# Minibinder variants against a bacterial PIN domain-containing protein

Target sequence: MRLLIDTHALIWAVEAPERLGETAAEAIRTPSNMLLLGAGSIWELAIKTSLKKLSLSIPYRSWIEQAMEALGATLLPITVDHADVQAGLPWHHRDPFDRLLAAQAKVEHLPLISADLVFDLYGVTRIG

Starting binder: SNPAMDKEVEEYEKFLKEIKKEAKKLEKQVAKFPKSFKIKILLLQLMNLIRQLRRQIKYAKEGDQERSLRKMRKLKKKIKDKAKELKDEMKAAQ

In silico complex, binder last:
Amino acid sequence: MRLLIDTHALIWAVEAPERLGETAAEAIRTPSNMLLLGAGSIWELAIKTSLKKLSLSIPYRSWIEQAMEALGATLLPITVDHADVQAGLPWHHRDPFDRLLAAQAKVEHLPLISADLVFDLYGVTRIG
Amino acid sequence: SNPAMDKEVEEYEKFLKEIKKEAKKLEKQVAKFPKSFKIKILLLQLMNLIRQLRRQIKYAKEGDQERSLRKMRKLKKKIKDKAKELKDEMKAAQ
């Protein structure tokens, strides 16, 4: 099963796996599951580390490359359909990265690994 | 069916059982190095290789055994090498 992973869950899977909920941790370890990382999450990491709002244990470029390989994660690019659905989402919050992730999860019919309850409001199947 | 290939798949199932047990022991040891990104990433890489081996064993039971066995042989070597690399890195960090 293909699963979308949010930015915080990705960081926890690599840096602090004890912070993952039991269901999220099991989903990541399940051999039949394929992890997808949204291109927006890579962009979010780059922005937040540049603004010093997020600190990773090594520089961001090396961090993301090693994390994706170690988790077997595959990139999910942004399509016109993803952007169009995002534009039509209700405004439950203003975080553009979360809204894009919700839109991608809806368009691609993907469960989302996330501890953030806001995704329930978008009608996304959440693992967290 | 091919009895020689079935027997080889059984050997990889036994290897998987052994390496899962070793990986649990390594995971406990890795917890002693909470600030080492290198040690954490090596453990995750090992776990991912183990996941790939589990997948290939499933495929061999459902379909093309020859292709899956070739991949299992490569994965077994990678798993052994990665486990050794992780152990060596933890020893060096003590």

Every structure and binding outcome here comes from a computed prediction, and none from a measurement.

## Where binder helix 2 meets the target

Our model estimates that Lys40→His, in helix 2 of the binder, greatly diminishes binding. Lys40 forms a salt bridge with target Glu15 and a hydrogen bond to that residue's backbone, whereas the histidine variant cannot be placed on the target with confidence. Histidine is shorter and mostly uncharged at neutral pH, so it is probably a poor partner for the glutamate. The starting binder remains the working design, the one that receives the next edit.

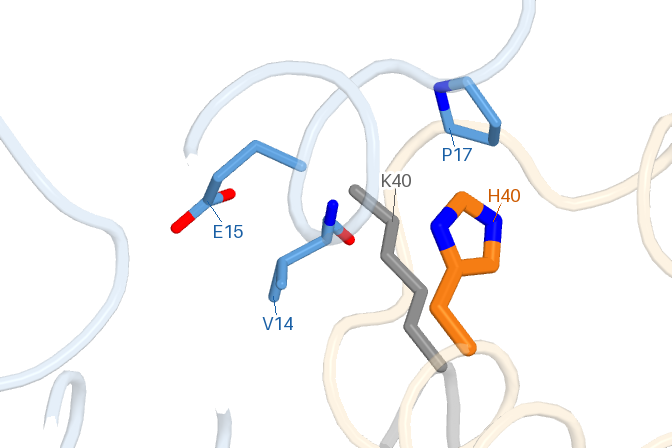
Lys40→His, with the old side chain in gray, the new one in orange, and target Val14, Glu15 and Pro17 in blue. Only one of the repeated predictions is pictured each time, with dashes for its possible hydrogen bonds; the text follows the consensus of the predictions, so the two can differ.

When Leu44→Ala is introduced into the working design, predicted binding declines sharply. Leu44, one helical turn past Lys40, rests against the nonpolar target residues Val14 and Leu71. With alanine there, no reliable complex emerges. A lone methyl group is likely too small to cover this hydrophobic surface, and the edit is dropped.

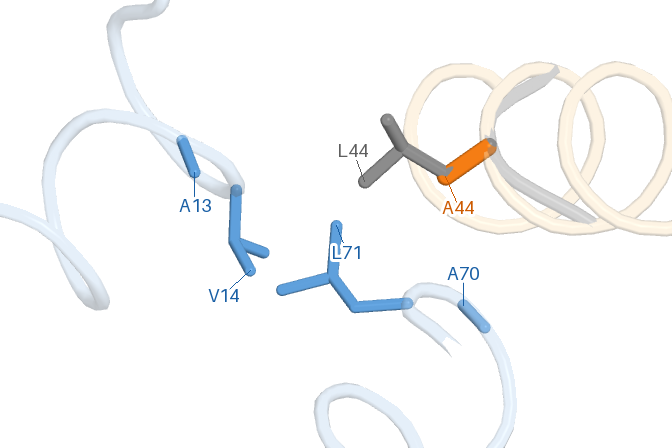
Leu44→Ala, laid onto the earlier design's pose, beside target Ala13, Val14, Ala70 and Leu71.

What Met47→Trp does to modelled binding is strengthen it. Met47, a further turn along helix 2, has no consistent partner, while tryptophan lies against target Arg29. A broad aromatic ring suits arginine's flat, charged end, which may account for the gain.

Other contacts shift too. Binder Glu27 reaches target Pro17, binder Arg51 meets target Thr30, and binder Asn48 hydrogen-bonds to the backbone of target Ala70. In exchange, binder Phe37 leaves target Val14, binder Gln45 leaves target Ala70, and binder Lys40 loses its backbone hydrogen bond. Trp47 is carried forward.

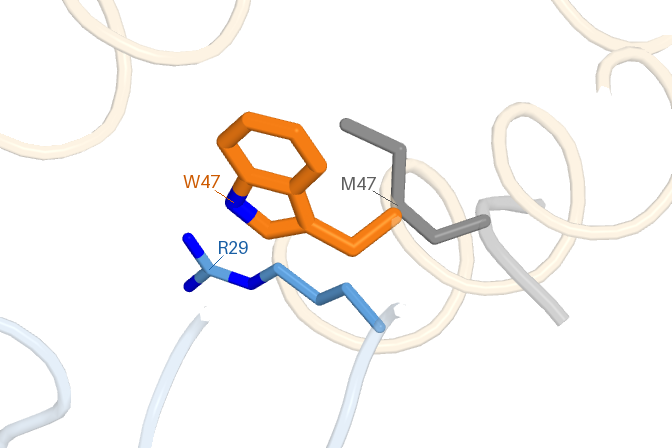
Met47→Trp beside target Arg29.

## The target's Gln66 helix and Pro31 loop

The Ile41→Leu variant is predicted to be a poorer binder. Ile41 in helix 2 spans Gln66 and Ala70 on a target helix, but leucine touches only Gln66. Binder Lys40 trades its salt bridge with target Glu15 for a backbone hydrogen bond, and binder Phe37 exchanges target Gln66 for Val14. Moving the side chain's branch seems to reseat the helix, though no single contact explains the decline. Ile41 stays.

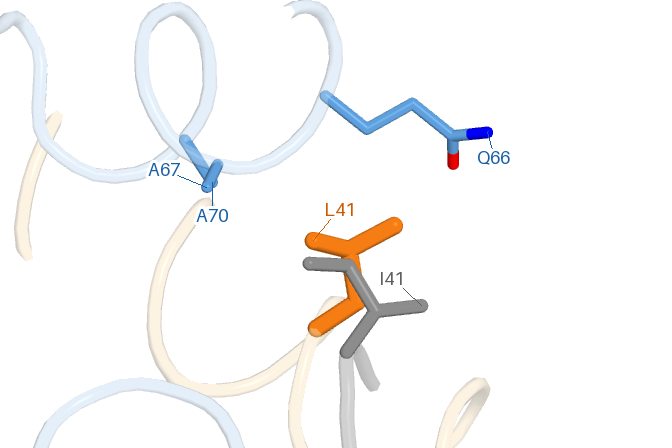
Ile41→Leu with target Gln66, Ala67 and Ala70.

Predicted affinity after Phe37→Ile stands far below that of the working design. Phe37, early in helix 2, nestles among target Ser57, Ile58, Trp63 and Gln66. The isoleucine variant has no dependable bound arrangement. Since isoleucine is also hydrophobic, this site appears to need the reach or flat shape of the ring. Phe37 is kept.

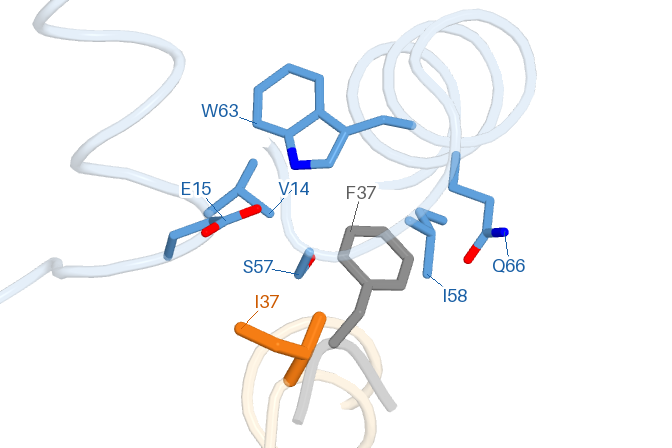
Phe37→Ile among target Ser57, Ile58, Trp63 and Gln66.

Our model estimates that Arg51→Gln diminishes binding. Arg51, farther down helix 2, runs along target Arg29, Thr30 and Pro31 and hydrogen-bonds to the backbone of Thr30 and Asn33. Glutamine retains only the Arg29 contact, and binder Ile41 also loses target Ala70. A long, positively charged side chain probably serves the backbone carbonyls here better than a shorter, neutral one. The edit is set aside.

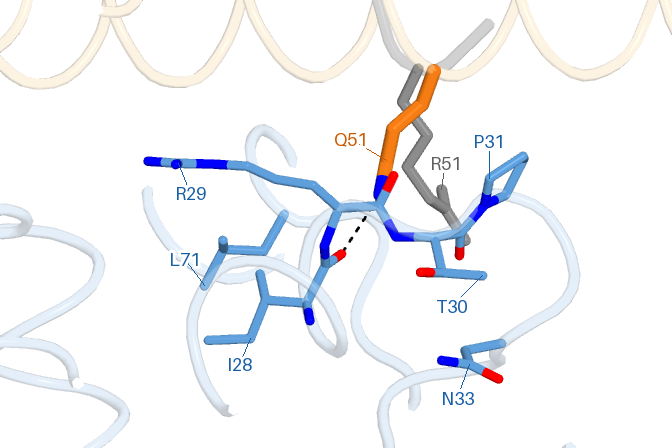
Arg51→Gln near target Arg29, Thr30, Pro31 and Asn33.

When Ile41→Met is introduced, computed binding holds about steady. Methionine keeps target Gln66 and gives up target Ala70, with which binder Asn48 also loses its contact and hydrogen bond. Leucine at position 41 likewise lacks Ala70 yet fares worse, so that contact alone does not decide the outcome. Methionine's flexible chain may simply fit more easily. The working design retains Ile41.

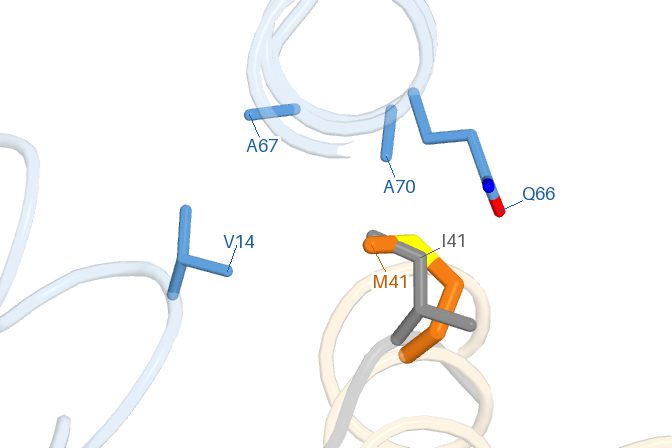
Ile41→Met with target Val14, Gln66, Ala67 and Ala70.

## The middle of helix 2 and its flanks

The predicted effect of Leu44→Arg is to weaken binding severely. In the working design, Leu44 sits against target Val14, Ala70 and Leu71, and with arginine the model finds no convincing way to seat the binder. Burying a long, charged side chain on this nonpolar patch is likely to cost both space and favorable contact with water. The edit is discarded.

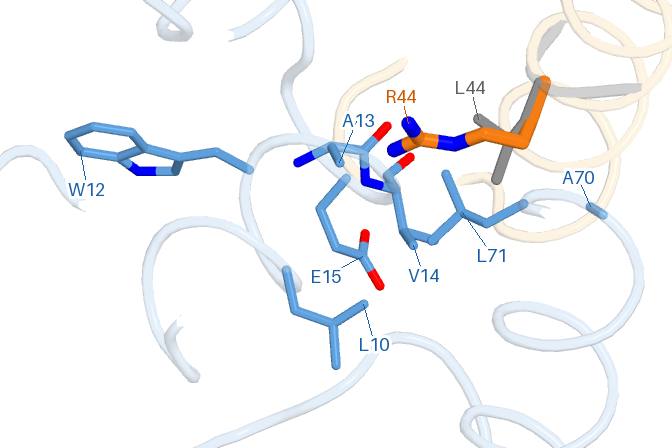
Leu44→Arg, laid onto the earlier design's pose, near target Ala13, Val14, Glu15, Ala70 and Leu71.

For Leu44→Phe + Arg55→Ile, the computed verdict is a badly impaired binder. Beforehand, Leu44 occupies the nonpolar patch, while Arg55, later in helix 2, touches target Pro31 and hydrogen-bonds to its backbone. Afterward, the binder's placement is uncertain. Phenylalanine may crowd the patch, and an isoleucine side chain cannot donate a hydrogen bond, but the effects cannot be separated. Neither edit is kept.

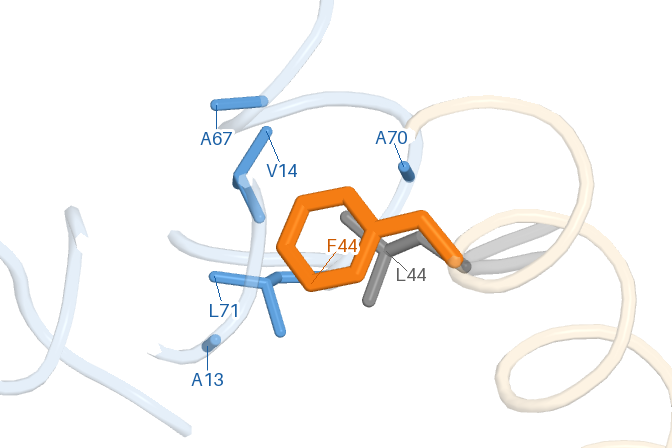
Leu44→Phe with target Ala13, Val14, Ala67, Ala70 and Leu71.

Expected affinity after Phe37→Asn + Leu44→Val falls far below that of the working design. Binder Phe37 normally fills the site by target Ile58 and Trp63, and binder Leu44 covers target Val14, Ala70 and Leu71. With both shortened, no trustworthy complex appears. Small, polar asparagine is plausibly a poor substitute for the ring, though this pair alone cannot assign the loss to either edit. The working design is unchanged.

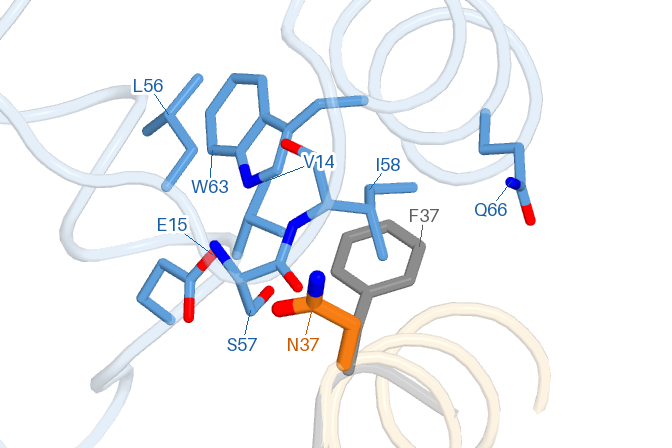
Phe37→Asn, laid onto the earlier design's pose, among target Ser57, Ile58, Trp63 and Gln66.

Our model estimates that Trp47→Phe reduces binding. The smaller ring still meets target Arg29, but binder Arg51 no longer does. Binder Glu27 also loses target Pro17, and binder Asn48 its hydrogen bond to target Ala70. New hydrogen bonds from binder Lys40 and Arg51 to the backbone of target Glu15 and Leu71, respectively, apparently do not compensate. Tryptophan's larger face seems the better match for the target arginine, and it stays.

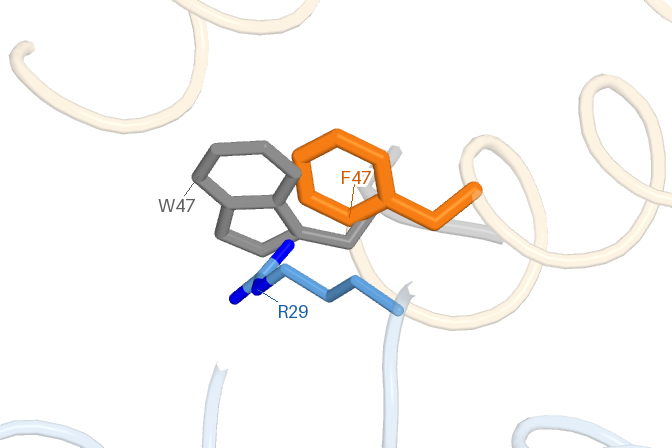
Trp47→Phe beside target Arg29.

When Ile41→Phe + Leu43→Met is introduced, predicted binding drops steeply. Binder Ile41 lies across target Gln66 and Ala70, while its helix 2 neighbor Leu43 only grazes target Pro17. The variant cannot be positioned reliably. A rigid ring at 41 may be too bulky so close to the target helix, but the methionine could also contribute. Both edits are dropped.

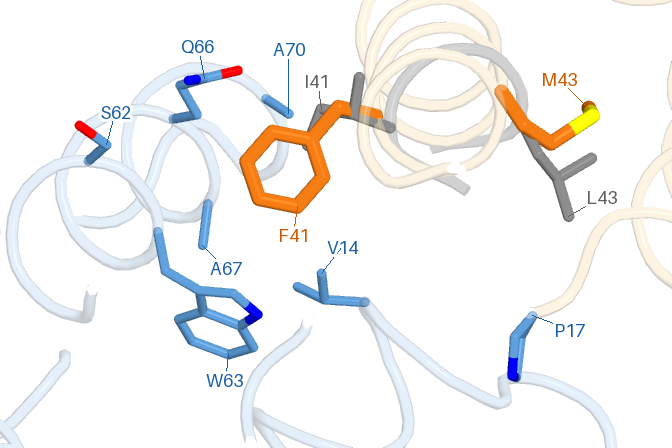
Ile41→Phe + Leu43→Met with target Val14, Pro17, Trp63, Gln66 and Ala70.

What Leu44→Val alone does to modelled binding is strengthen it greatly. Valine keeps leucine's contacts with target Ala70 and Leu71 and gives up Val14, so the contacts do not explain the gain. It may fit a tight space more comfortably than leucine while covering more of it than alanine. The result also points to Phe37→Asn as the likely cause of the earlier paired loss. Val44 joins the working design.

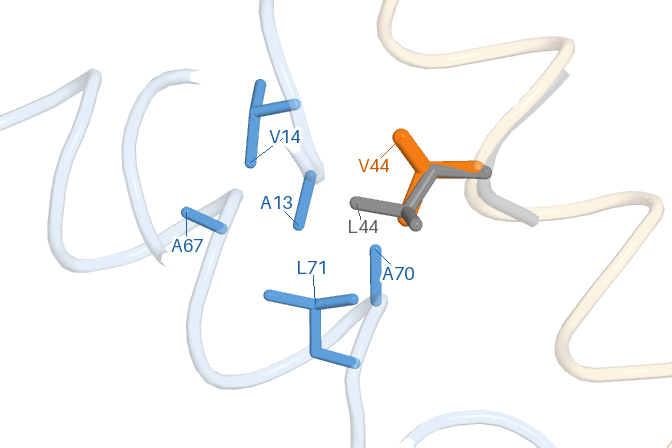
Leu44→Val with target Ala13, Val14, Ala67, Ala70 and Leu71.

## The edges near target Pro31 and Pro17

For Arg54→Gly, the computed verdict is a roughly equivalent binder. Arg54, late in helix 2, forms a salt bridge with target Glu26, hydrogen-bonds to the backbone of target Arg29 and leans on target Pro31. Glycine merely brushes Pro31, and binder Arg51 loses its hydrogen bond to target Thr30. These polar contacts may be worth little because water competes for them at the edge of an interface. The edit is not adopted here.

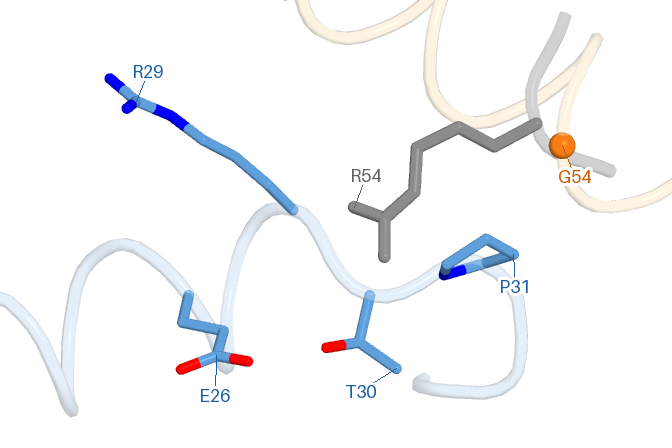
Arg54→Gly near target Glu26, Arg29, Thr30 and Pro31.

Predicted affinity after Lys40→Tyr + Arg54→Trp stands far below that of the working design. Tyrosine spreads over target Val14, Glu15, Ala16 and Pro17, and tryptophan lies on target Pro31 and Ser32, but the salt bridges to target Glu15 and Glu26 are gone. Since glycine is tolerated at 54 and histidine is not at 40, the missing lysine charge is a reasonable suspect, although tryptophan's bulk cannot be ruled out. Neither edit is kept.

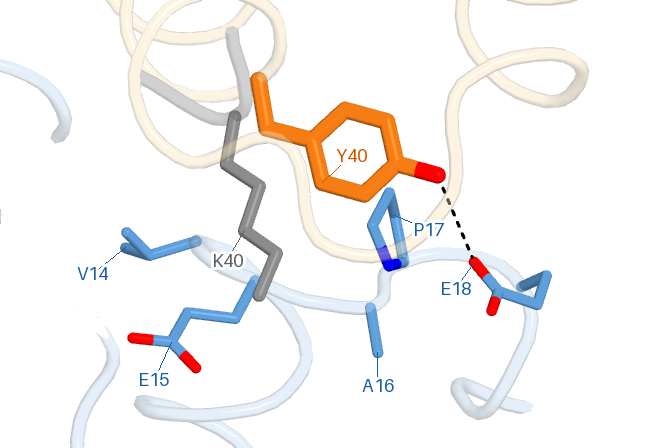
Lys40→Tyr with target Val14, Glu15, Ala16, Pro17 and Glu18.

Our model estimates that Arg51→Lys + Arg54→Gly boosts binding. Like arginine, Lys51 runs along target Arg29, Thr30 and Pro31, but it hydrogen-bonds to the backbone of target Ile28 and Asn33 in place of Thr30 and Asn33. Gly54 again gives up the arginine's polar contacts and only skims Pro31. Because the glycine alone makes little difference, the gain probably comes from lysine, whose compact charged tip may suit these carbonyls, though it could depend on the pairing. Both edits are carried forward.

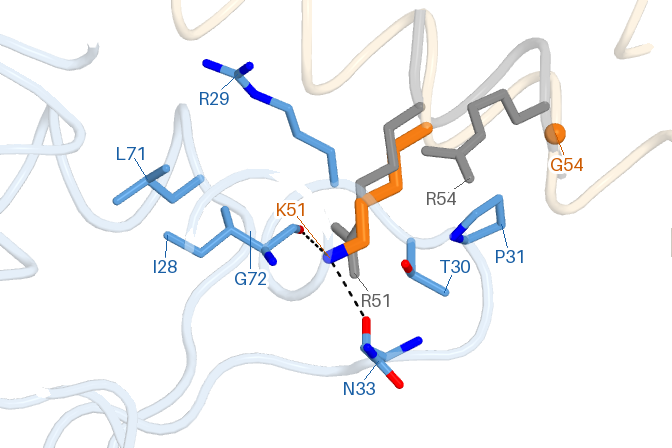
Arg51→Lys + Arg54→Gly with target Ile28, Arg29, Thr30, Pro31 and Asn33.

When Glu27→Phe is introduced into binder helix 1, predicted binding declines. Glu27 touches target Pro17 and forms a salt bridge with target Arg29. Phenylalanine keeps Pro17 and adds target Glu18, but cannot pair charges with the arginine. The added surface contact seems not to repay that loss, so Glu27 stays.

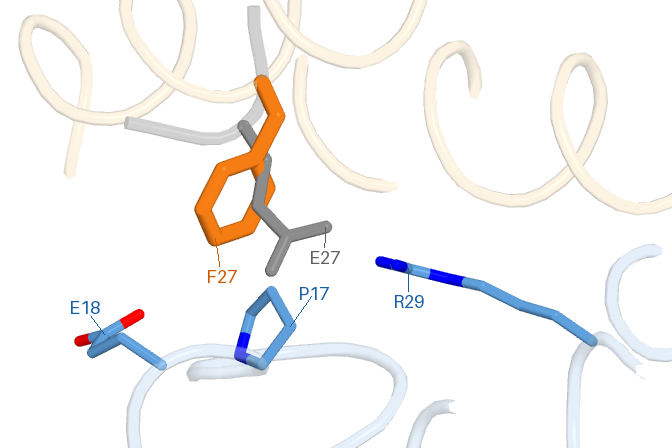
Glu27→Phe beside target Pro17, Glu18 and Arg29.

## The whole interface

The best design overall carries Leu44→Val + Met47→Trp + Arg51→Lys + Arg54→Gly. It is predicted to bind far better than the starting binder, and its interface is modelled with confidence.

Final binder: SNPAMDKEVEEYEKFLKEIKKEAKKLEKQVAKFPKSFKIKILLVQLWNLIKQLGRQIKYAKEGDQERSLRKMRKLKKKIKDKAKELKDEMKAAQ

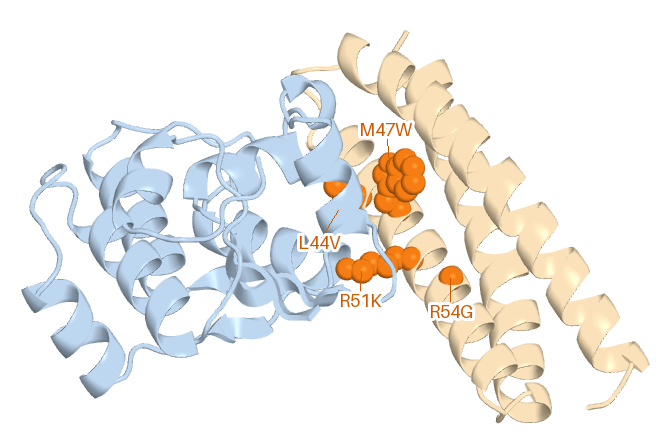
The whole final complex, with the target in pale blue, the binder in pale orange and the side chains that differ from the start as orange spheres.

The predictions favor a binder helix with a closely fitted nonpolar face. That means phenylalanine at 37 against target Ile58 and Trp63, isoleucine or methionine at 41 by target Gln66, valine at 44 on target Ala70 and Leu71, and tryptophan at 47 against target Arg29. Around this face they favor charged side chains: binder Lys40 for target Glu15, binder Glu27 for target Arg29, and binder Lys51 for the target backbone at Ile28 and Asn33. Binder position 54 can do without a side chain.

The predictions disfavor removing the charges at binder positions 27, 40 and 51, losing the ring at 37, shrinking it at 47, and placing leucine at 41 or a tiny or charged residue at 44. Phenylalanine at 41 or 44 also looks risky, though each appears only alongside another edit.